# Reading a nanobody interface on FPZ12_023595, swap by swap

The surface at stake is one face of a β-sheet, together with the loops at its edges. Much of it is greasy, built from isoleucine, valine, leucine and proline. A few charged side chains interrupt the grease, and glycine-rich loops offer exposed backbone. The target is the UPF0311 protein FPZ12_023595 from Actinomycetes, and the binder is a nanobody, a single antibody domain that makes contact mainly through three loops, CDR1, CDR2 and CDR3. Every structure and every outcome below was computed, not measured in a laboratory.

Target sequence: MAAGGRRNPGAVHRPAAGFVAAHRGEGGSMTHPALALELVARLEVTIGEPIDGGDTPAGRRRVIPITGGTVAGPLLRGEVLALGADWSLLRGDGVPSVTAKYLIRTHDGVVLTVTNTGTITVGPGGASGLTTPKIEAPAGEYAWLNDAVLVGTLVPLAGGGGVSLEFHRVQAG

Starting nanobody sequence: QVQLQESGGGLVQPGGSLRLSCAASGSSFSLYDMGWYRQPPGKQREWVATINSYGTTKYADSVKGRFAISRDNAKNTVYLQMNDLKPEDTAVYYCNAFSLYRFSWGQGTQVTVSS

Structure prediction before any mutation:
Amino acid sequence: MAAGGRRNPGAVHRPAAGFVAAHRGEGGSMTHPALALELVARLEVTIGEPIDGGDTPAGRRRVIPITGGTVAGPLLRGEVLALGADWSLLRGDGVPSVTAKYLIRTHDGVVLTVTNTGTITVGPGGASGLTTPKIEAPAGEYAWLNDAVLVGTLVPLAGGGGVSLEFHRVQAG
Amino acid sequence: QVQLQESGGGLVQPGGSLRLSCAASGSSFSLYDMGWYRQPPGKQREWVATINSYGTTKYADSVKGRFAISRDNAKNTVYLQMNDLKPEDTAVYYCNAFSLYRFSWGQGTQVTVSS
């Protein structure tokens, strides 16, 4: 596993052409910046036996304990701590909803808090998820995570017992 | 781990009926959401119907009112009752199970609707 640098959160690109080059009191136009994705990390999260919360007004509750895992990537590496769960909800329309909360300990000992929400799409090729992770970090080298806009993907691990995730940082172009 | 085996396919005339069965082996069947998918000749596999672990059903628009999914947790079996069959329902039908981010498929059973 390649080590990521402690001070490598990724560069912020300047917006692409189309942004007003100079501020003037007249007629300039502004456009939305192009967006790009930068890989932050790949995670493998292991899970335990689901706990059936039954049919509730919110839907069918299934709490899935998180038992550990790994974090590997260009901007973040470490381990998933054996604490937390996915408070999974099967919605009334049949869509599984993800609400996971857990901790990452970085390779250099910093504890990060992850809240990851999203939905699972079931299709001919299998199940997959799209998510919006939020990562809370203490002051220091990981503090950029507090302001990052992240998106993620989720697929089951082969053989069951966990999920594979990718977290990407959205950057303005 | 859940293993799935479909049965009940065959040749049927338009307007006829078939009942597909999917036997599941393994533990915790009652916690799985179950579904039926189909793959028409030369096309990608498409969703047909889902029944969640609590028995709530959902259907693709193309089969609503004609197909009924059900489950029997005591027998670890999910069913697809197919009525008023049409030539466009011709496909290999697959059972699937979803739980714990795991998606399992059966081997498929052929349904052919032809005069």

Residues are numbered sequentially along each chain as shown, not by an antibody scheme. On the target, the greasy stretch includes Ile47, Ile64, Ile120, Val122, Pro156 and Val163, while Arg60, Arg62 and Asp86 supply charge. The starting nanobody has no reliable modelled placement on this surface, so its contacts cannot be described at first.

## 1. Leu31→Phe, Ser53→Ala, Phe98→Tyr, Tyr101→Leu

The first round touches all three loops: Leu31 in CDR1, Ser53 in CDR2, and Phe98 and Tyr101 in CDR3. Without a trustworthy pose, what these residues touch beforehand is unknown.

Predicted affinity falls, and the starting nanobody remains the best design so far. The new version has no reliable pose either, so contacts cannot explain the drop, and nothing separates the four swaps.

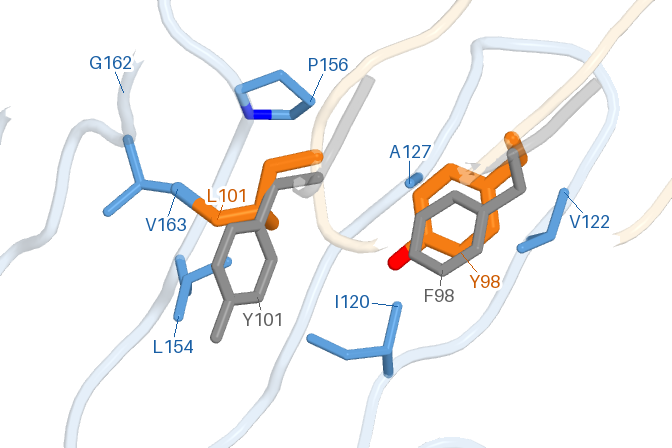
Leu31, Ser53, Phe98 and Tyr101 are swapped in this round; shown here are Tyr101→Leu and Phe98→Tyr, old side chains gray and new ones orange, near target residues Ile120, Val122, Pro156 and Val163 in blue. The close-ups each come from a single predicted structure, whose polar contacts are dashed; a bond that most other predictions lack is treated as absent in the text.

## 2. Asp33→Ile

This round makes a single swap in CDR1, from a negatively charged side chain to a greasy, branched one. The role of Asp33 at the interface is again unknown.

Predicted affinity rises sharply, and Ile33 is carried forward. The model now settles into a confident pose, with Ile33 resting against the target's Pro96 and Val122. A likely reason is that a greasy side chain suits these greasy neighbors, where a charged one would be poorly matched.

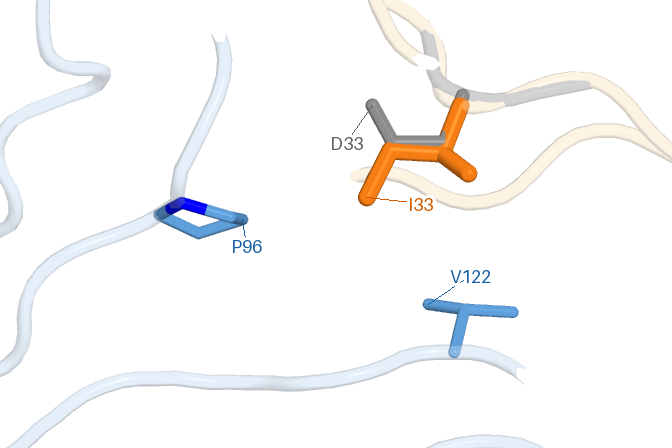
Asp33→Ile beside target residues Pro96 and Val122, with the old binder laid onto the new pose.

## 3. Thr50→Val, Leu100→Thr, Tyr101→Ser, Arg102→Ile

With a pose in hand, the old contacts can be read. Thr50, in CDR2, lies against the target's Val122. The other three sit in CDR3. Leu100 touches Pro50, Arg62 and Ile64. Tyr101 reaches Ile47, Ile64, Ile120, Leu154, Pro156 and Val163, and also hydrogen-bonds to Asp86. Arg102 hydrogen-bonds to the backbone of Gly159 and rests on Gly160.

Predicted affinity falls sharply, so all four are dropped. The pose shifts. Val50 still meets Val122, and Thr100 picks up hydrogen bonds to Asp86 and Ser88. Ser101 keeps its bond to Asp86 but touches only Ile47 and Ile64 of the greasy group, and Ile102 now lies against Ile47 and Pro50. Serine is probably too small to cover what tyrosine covered, though the four swaps cannot be told apart.

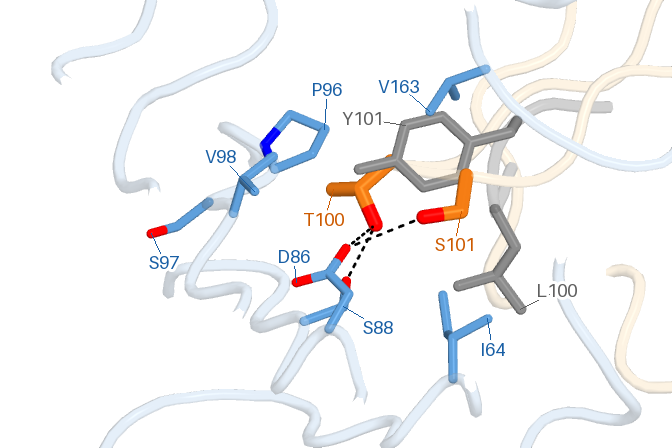
Tyr101→Ser and Leu100→Thr near target residues Ile64, Asp86, Ser88, Pro96 and Val163.

## 4. Leu100→Arg

Here CDR3 position 100 changes alone. In the best design so far, Leu100 sits against the target's Pro50, Arg62 and Ile64.

The result is a sharp fall in predicted affinity, and Leu100 stays. Arg100 touches the same three residues, so contact is not what goes missing. The likelier problem is charge: the new arginine lies close to the target's Arg62, and two positive groups repel.

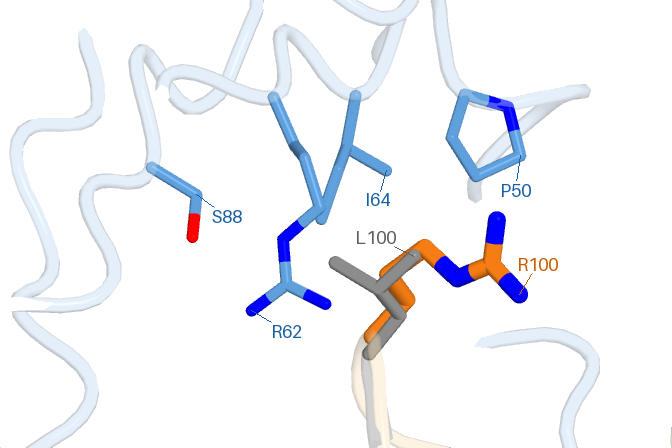
Leu100→Arg near target residues Pro50, Arg62, Ile64 and Ser88.

## 5. Asn52→Lys, Ser53→Leu, Leu100→Phe, Tyr101→Arg

Two CDR2 and two CDR3 residues change together. Asn52 hydrogen-bonds to the backbone of the target's Asp93 and rests on Gly94. Its neighbor Ser53 makes only light contact with Leu90 and Gly94. Leu100 and Tyr101 have the contacts described in round 3, including the tyrosine's bond to Asp86.

Predicted affinity falls sharply, and none of the swaps is kept. The confident pose is lost as well, so there are no new contacts to read and no way to say which swap matters most.

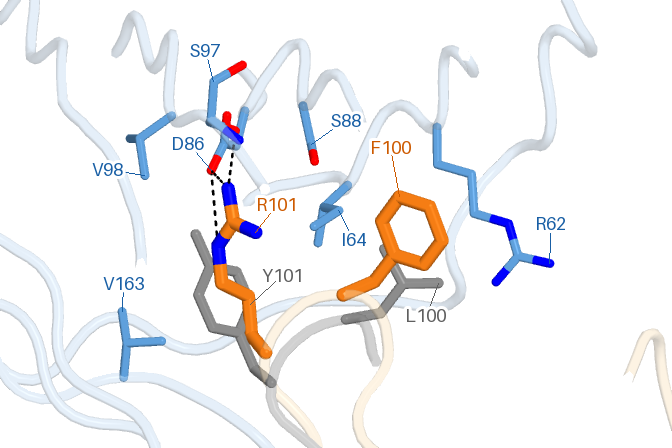
Tyr101→Arg and Leu100→Phe near target residues Arg62, Ile64, Asp86, Ser88 and Val163.

## 6. Ser28→Asp, Tyr54→Ala, Leu100→Asp, Arg102→Lys

Ser28, in CDR1, has no steady contact with the target. Tyr54, in CDR2, lies against Asp93. In CDR3, Leu100 touches Pro50, Arg62 and Ile64, while Arg102 bonds to the backbone of Gly159 and rests on Gly160.

This time predicted affinity rises, and all four swaps are carried forward. Asp100 forms a salt bridge with Arg62 while still touching Pro50 and Ile64. Ala54 keeps its contact with Asp93, and Lys102 keeps Gly160 but not the bond to Gly159. Asp28 lands near the target's Asp52, a like charge, and the binder's Ser99 loses a hydrogen bond to Arg62. The new salt bridge is a plausible source of the gain, since opposite charges attract, but the round does not isolate it.

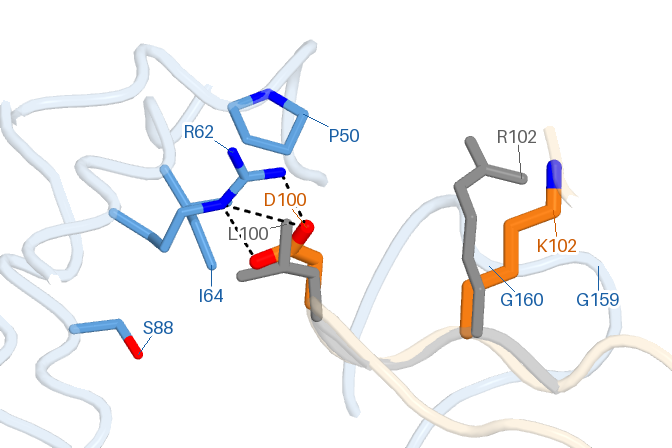
Leu100→Asp and Arg102→Lys near target residues Pro50, Arg62, Ile64, Gly159 and Gly160.

## 7. Ser53→Leu, Asp100→Gly, Tyr101→Phe

Ser53 still makes only light contact with Leu90 and Gly94. Asp100 holds its salt bridge to Arg62, and Tyr101 combines broad greasy contact with its hydrogen bond to Asp86.

Predicted affinity falls sharply, leaving the round 6 design as the best so far. Leu53 now lies against Leu90, but the binder's Leu31 loses its own contact there. Gly100 has no side chain with which to hold Arg62. Phe101 keeps nearly all of the greasy contact yet cannot bond to Asp86. The loss of these two polar links probably contributes, in proportions the round leaves open.

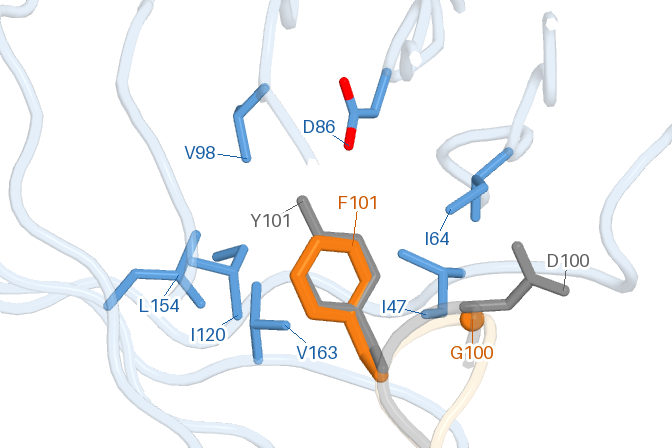
Tyr101→Phe and Asp100→Gly near target residues Ile47, Ile64, Asp86, Ile120 and Val163.

## 8. Phe98→Tyr

Phe98, in CDR3, rests against the target's Ile120, Val122, Ala127 and Pro156. The swap adds a hydroxyl group to the same aromatic ring.

Predicted affinity holds steady, so Phe98 stays in the best design so far. Tyr98 keeps every contact except Pro156, and Lys102 gains a salt bridge with the target's Glu49. The shared aromatic ring probably explains why so little changes.

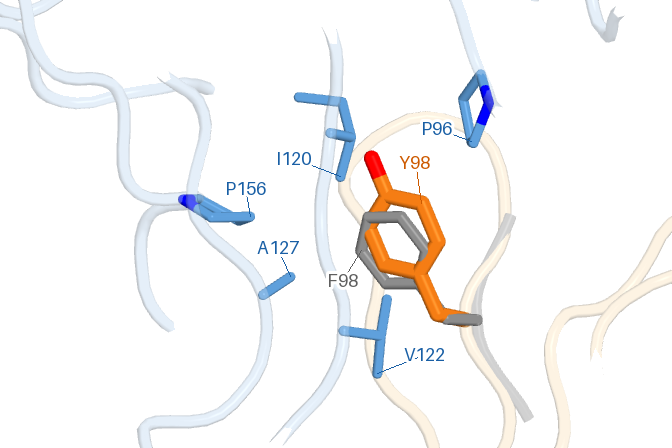
Phe98→Tyr near target residues Pro96, Ile120, Val122, Ala127 and Pro156.

## 9. Ser53→Thr, Phe98→Tyr, Ser99→Leu

The tyrosine at 98 returns, now with two companions. Ser53 touches Leu90 and Gly94 lightly, Phe98 has the contacts just described, and Ser99, in CDR3, has no steady partner on the target.

Predicted affinity rises, and all three swaps are carried forward. Thr53 makes light contact with Arg91 and Gly94, Tyr98 keeps Ile120, Val122 and Ala127, and Leu99 settles against Leu90. Asp100 also touches Arg62 more closely. Because Tyr98 alone made little difference in round 8, the new greasy contact from Leu99 may matter more, although Thr53 has not been separated from it.

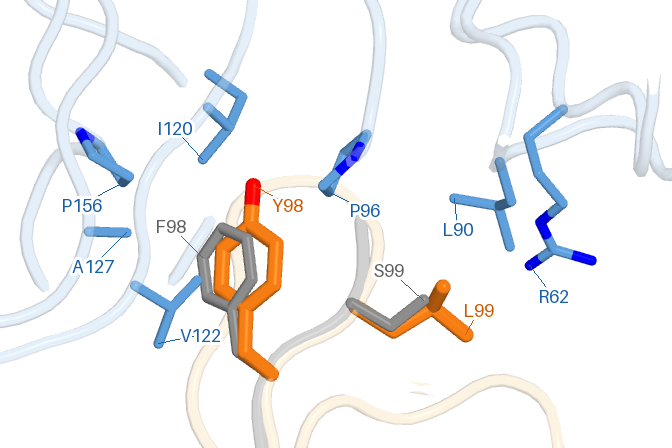
Phe98→Tyr and Ser99→Leu near target residues Arg62, Leu90, Ile120, Val122 and Pro156.

## 10. Asn52→His

In the best design so far, Asn52 hydrogen-bonds to the backbone of both Asp93 and Gly94 on the target and rests on Gly94. This round replaces it alone.

Predicted affinity falls, and Asn52 is retained. His52 makes only light contact with Gly94 and Val122, and both hydrogen bonds are gone. Their loss is the likely cause.

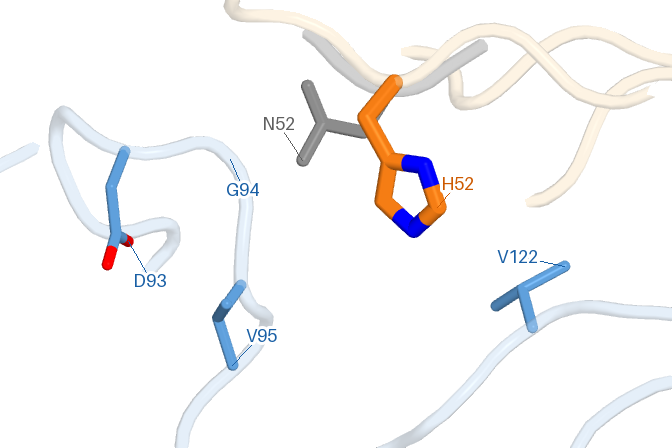
Asn52→His near target residues Asp93, Gly94, Val95 and Val122.

## 11. Thr50→Val, Tyr101→Ile, Phe103→Trp

Thr50 lies against Val122. Tyr101 has its wide greasy contact and its bond to Asp86. Phe103, near the end of CDR3, touches Val122, Gly126 and Ala127.

Predicted affinity falls, and the three swaps are set aside. Val50 and Trp103 keep the contacts of the residues they replace, and Lys102 gains a salt bridge with Glu49. Ile101, however, retains only Ile47, Pro156 and Val163. The smaller side chain, with no group to bond to Asp86, is the most visible loss, but the grouping leaves its share uncertain.

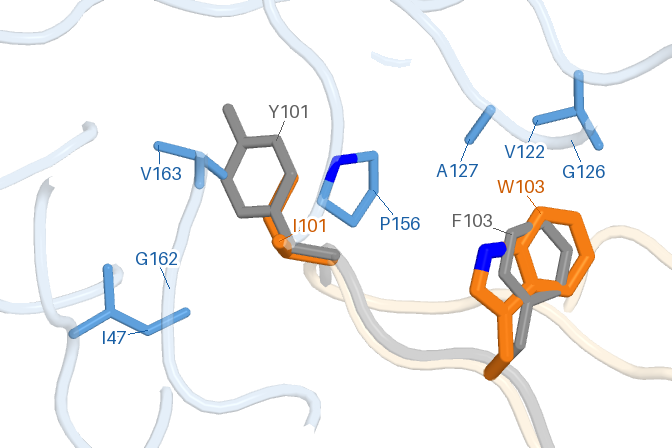
Tyr101→Ile and Phe103→Trp near target residues Ile47, Val122, Gly126, Ala127 and Pro156.

## 12. Tyr98→Leu, Asp100→Tyr, Tyr101→Ala

Three CDR3 positions change. Tyr98 touches Ile120, Val122 and Ala127, Asp100 is salt-bridged to Arg62, and Tyr101 is placed as before.

Predicted affinity falls sharply, so the round 9 design remains the best so far. Leu98 keeps only Ala127, Tyr100 keeps only Ile64, and Ala101 makes just light contacts. Phe103 also loses Val122 and Gly126. The small alanine probably leaves much of the greasy surface uncovered, but the other two swaps lose contacts too.

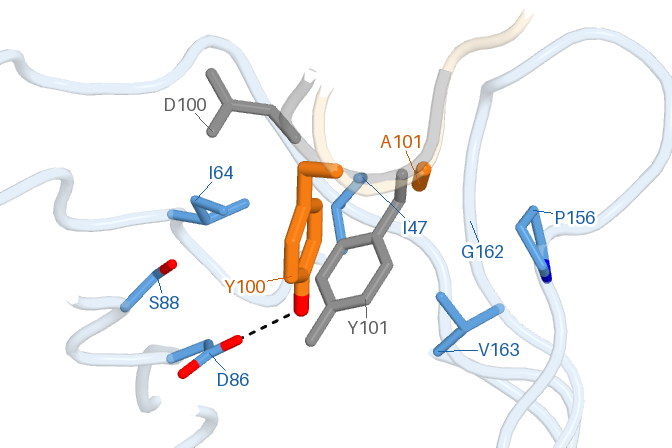
Tyr101→Ala and Asp100→Tyr near target residues Ile47, Ile64, Asp86, Pro156 and Val163.

## 13. Lys102→Ser

Lys102 rests on the target's Gly160, its only steady contact in the best design so far. The swap exchanges a long charged side chain for a short polar one.

Predicted affinity stays about level, and Lys102 is kept. Ser102 has no steady contact with the target, which suggests that the lysine's touch on Gly160 contributes little.

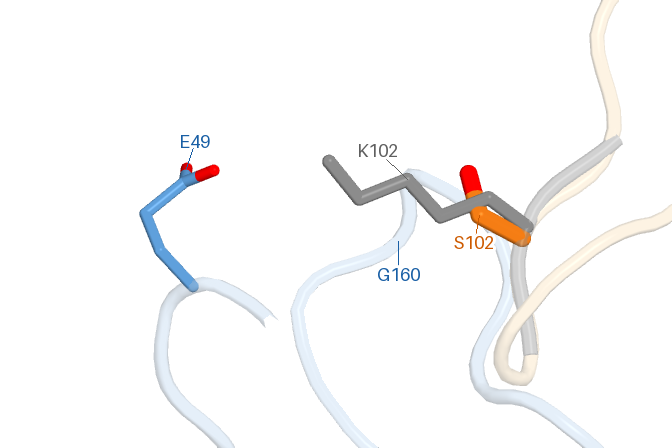
Lys102→Ser near target residues Glu49 and Gly160.

## 14. Leu31→Met, Asp100→Phe, Tyr101→Val

Leu31, in CDR1, lies against the target's Arg60 and Leu90. Asp100 and Tyr101 hold their links to Arg62 and Asp86.

Predicted affinity drops sharply, and all three swaps are rejected. Met31 keeps Arg60 but not Leu90. Phe100 touches Arg62, Ile64 and Ser88 without a salt bridge, and Val101 reaches only Ile47 and Val163. Asp28 does form a new salt bridge with Arg62, but that evidently does not make up the difference. Lost charge pairing and lost greasy coverage both fit the result, and the round cannot divide the blame.

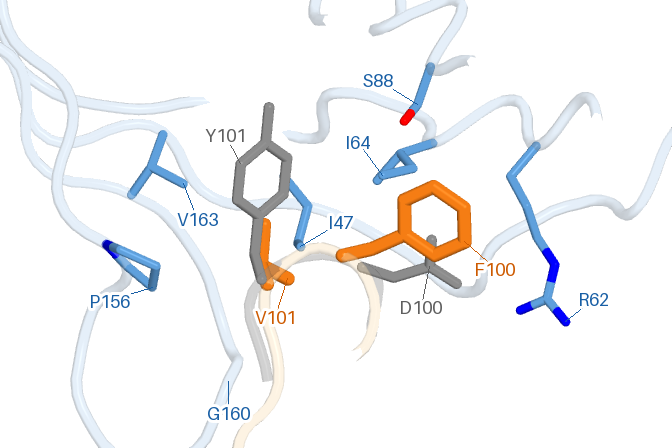
Tyr101→Val and Asp100→Phe near target residues Ile47, Arg62, Ile64, Pro156 and Val163.

## 15. Asp28→Thr

Asp28 makes only light contact with the target's Arg60. This round removes its charge and changes nothing else.

Predicted affinity is essentially unchanged, and Asp28 stays. Thr28 has no steady contact, and Thr50 loses its touch on Val122. So faint a contact at position 28 probably had little to give up.

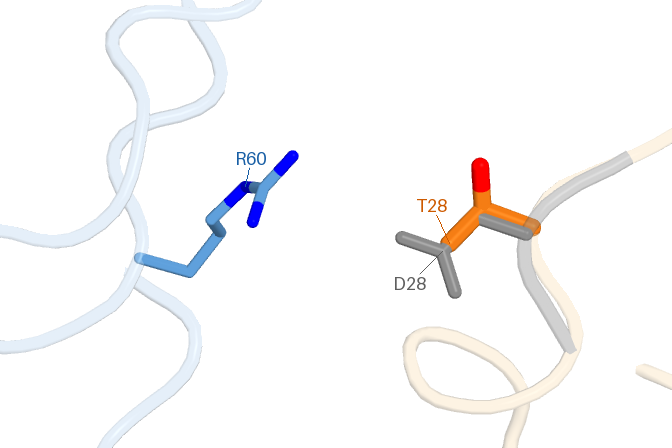
Asp28→Thr near target residue Arg60.

## The design that results

The overall best is the round 9 design, whose predicted affinity is far above that of the starting nanobody. Its modelled interface is confident.

Final nanobody sequence: QVQLQESGGGLVQPGGSLRLSCAASGSDFSLYIMGWYRQPPGKQREWVATINTAGTTKYADSVKGRFAISRDNAKNTVYLQMNDLKPEDTAVYYCNAYLDYKFSWGQGTQVTVSS

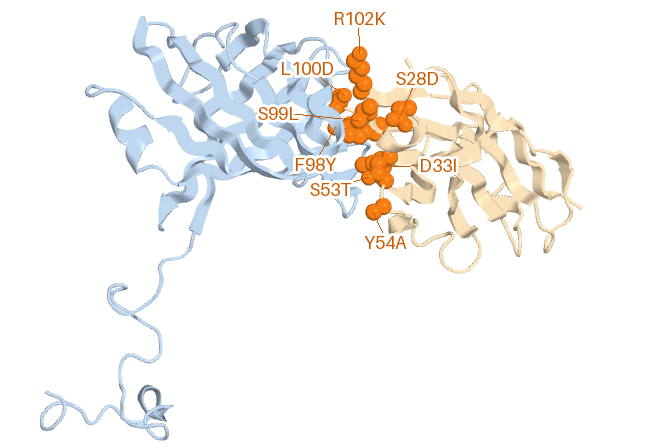
The whole final complex, target pale blue and binder pale orange, with the side chains that differ from the start as orange spheres.

## What this target wants from a binder

The predictions favor a greasy side chain at position 33, facing Pro96 and Val122; the move from aspartate to isoleucine was tested alone and brought a large gain. They also favor tyrosine at 101, which joins broad greasy contact to a hydrogen bond with Asp86. Leucine, serine, arginine, phenylalanine, isoleucine, alanine and valine all appeared there in rounds that fell, though always alongside other swaps.

Position 100 faces Arg62. Arginine is the clear choice to avoid, having failed alone. Aspartate looks well suited, but it arrived in a group, as did the threonine, phenylalanine, glycine and tyrosine that fared poorly. At 52, asparagine earns its place by bonding to the backbone of Asp93 and Gly94, and histidine alone is a poor substitute.

Around this core, an aromatic ring suits position 98, where phenylalanine and tyrosine are nearly interchangeable. Leucine at 99 is promising against Leu90 but unproven on its own. Positions 28 and 102 appear forgiving, as single swaps there changed little, which makes them sensible places to adjust other properties. The predictions therefore favor protecting 33, 52, 100 and 101 first, and avoiding both positive charge beside Arg62 and small side chains where Tyr101 sits.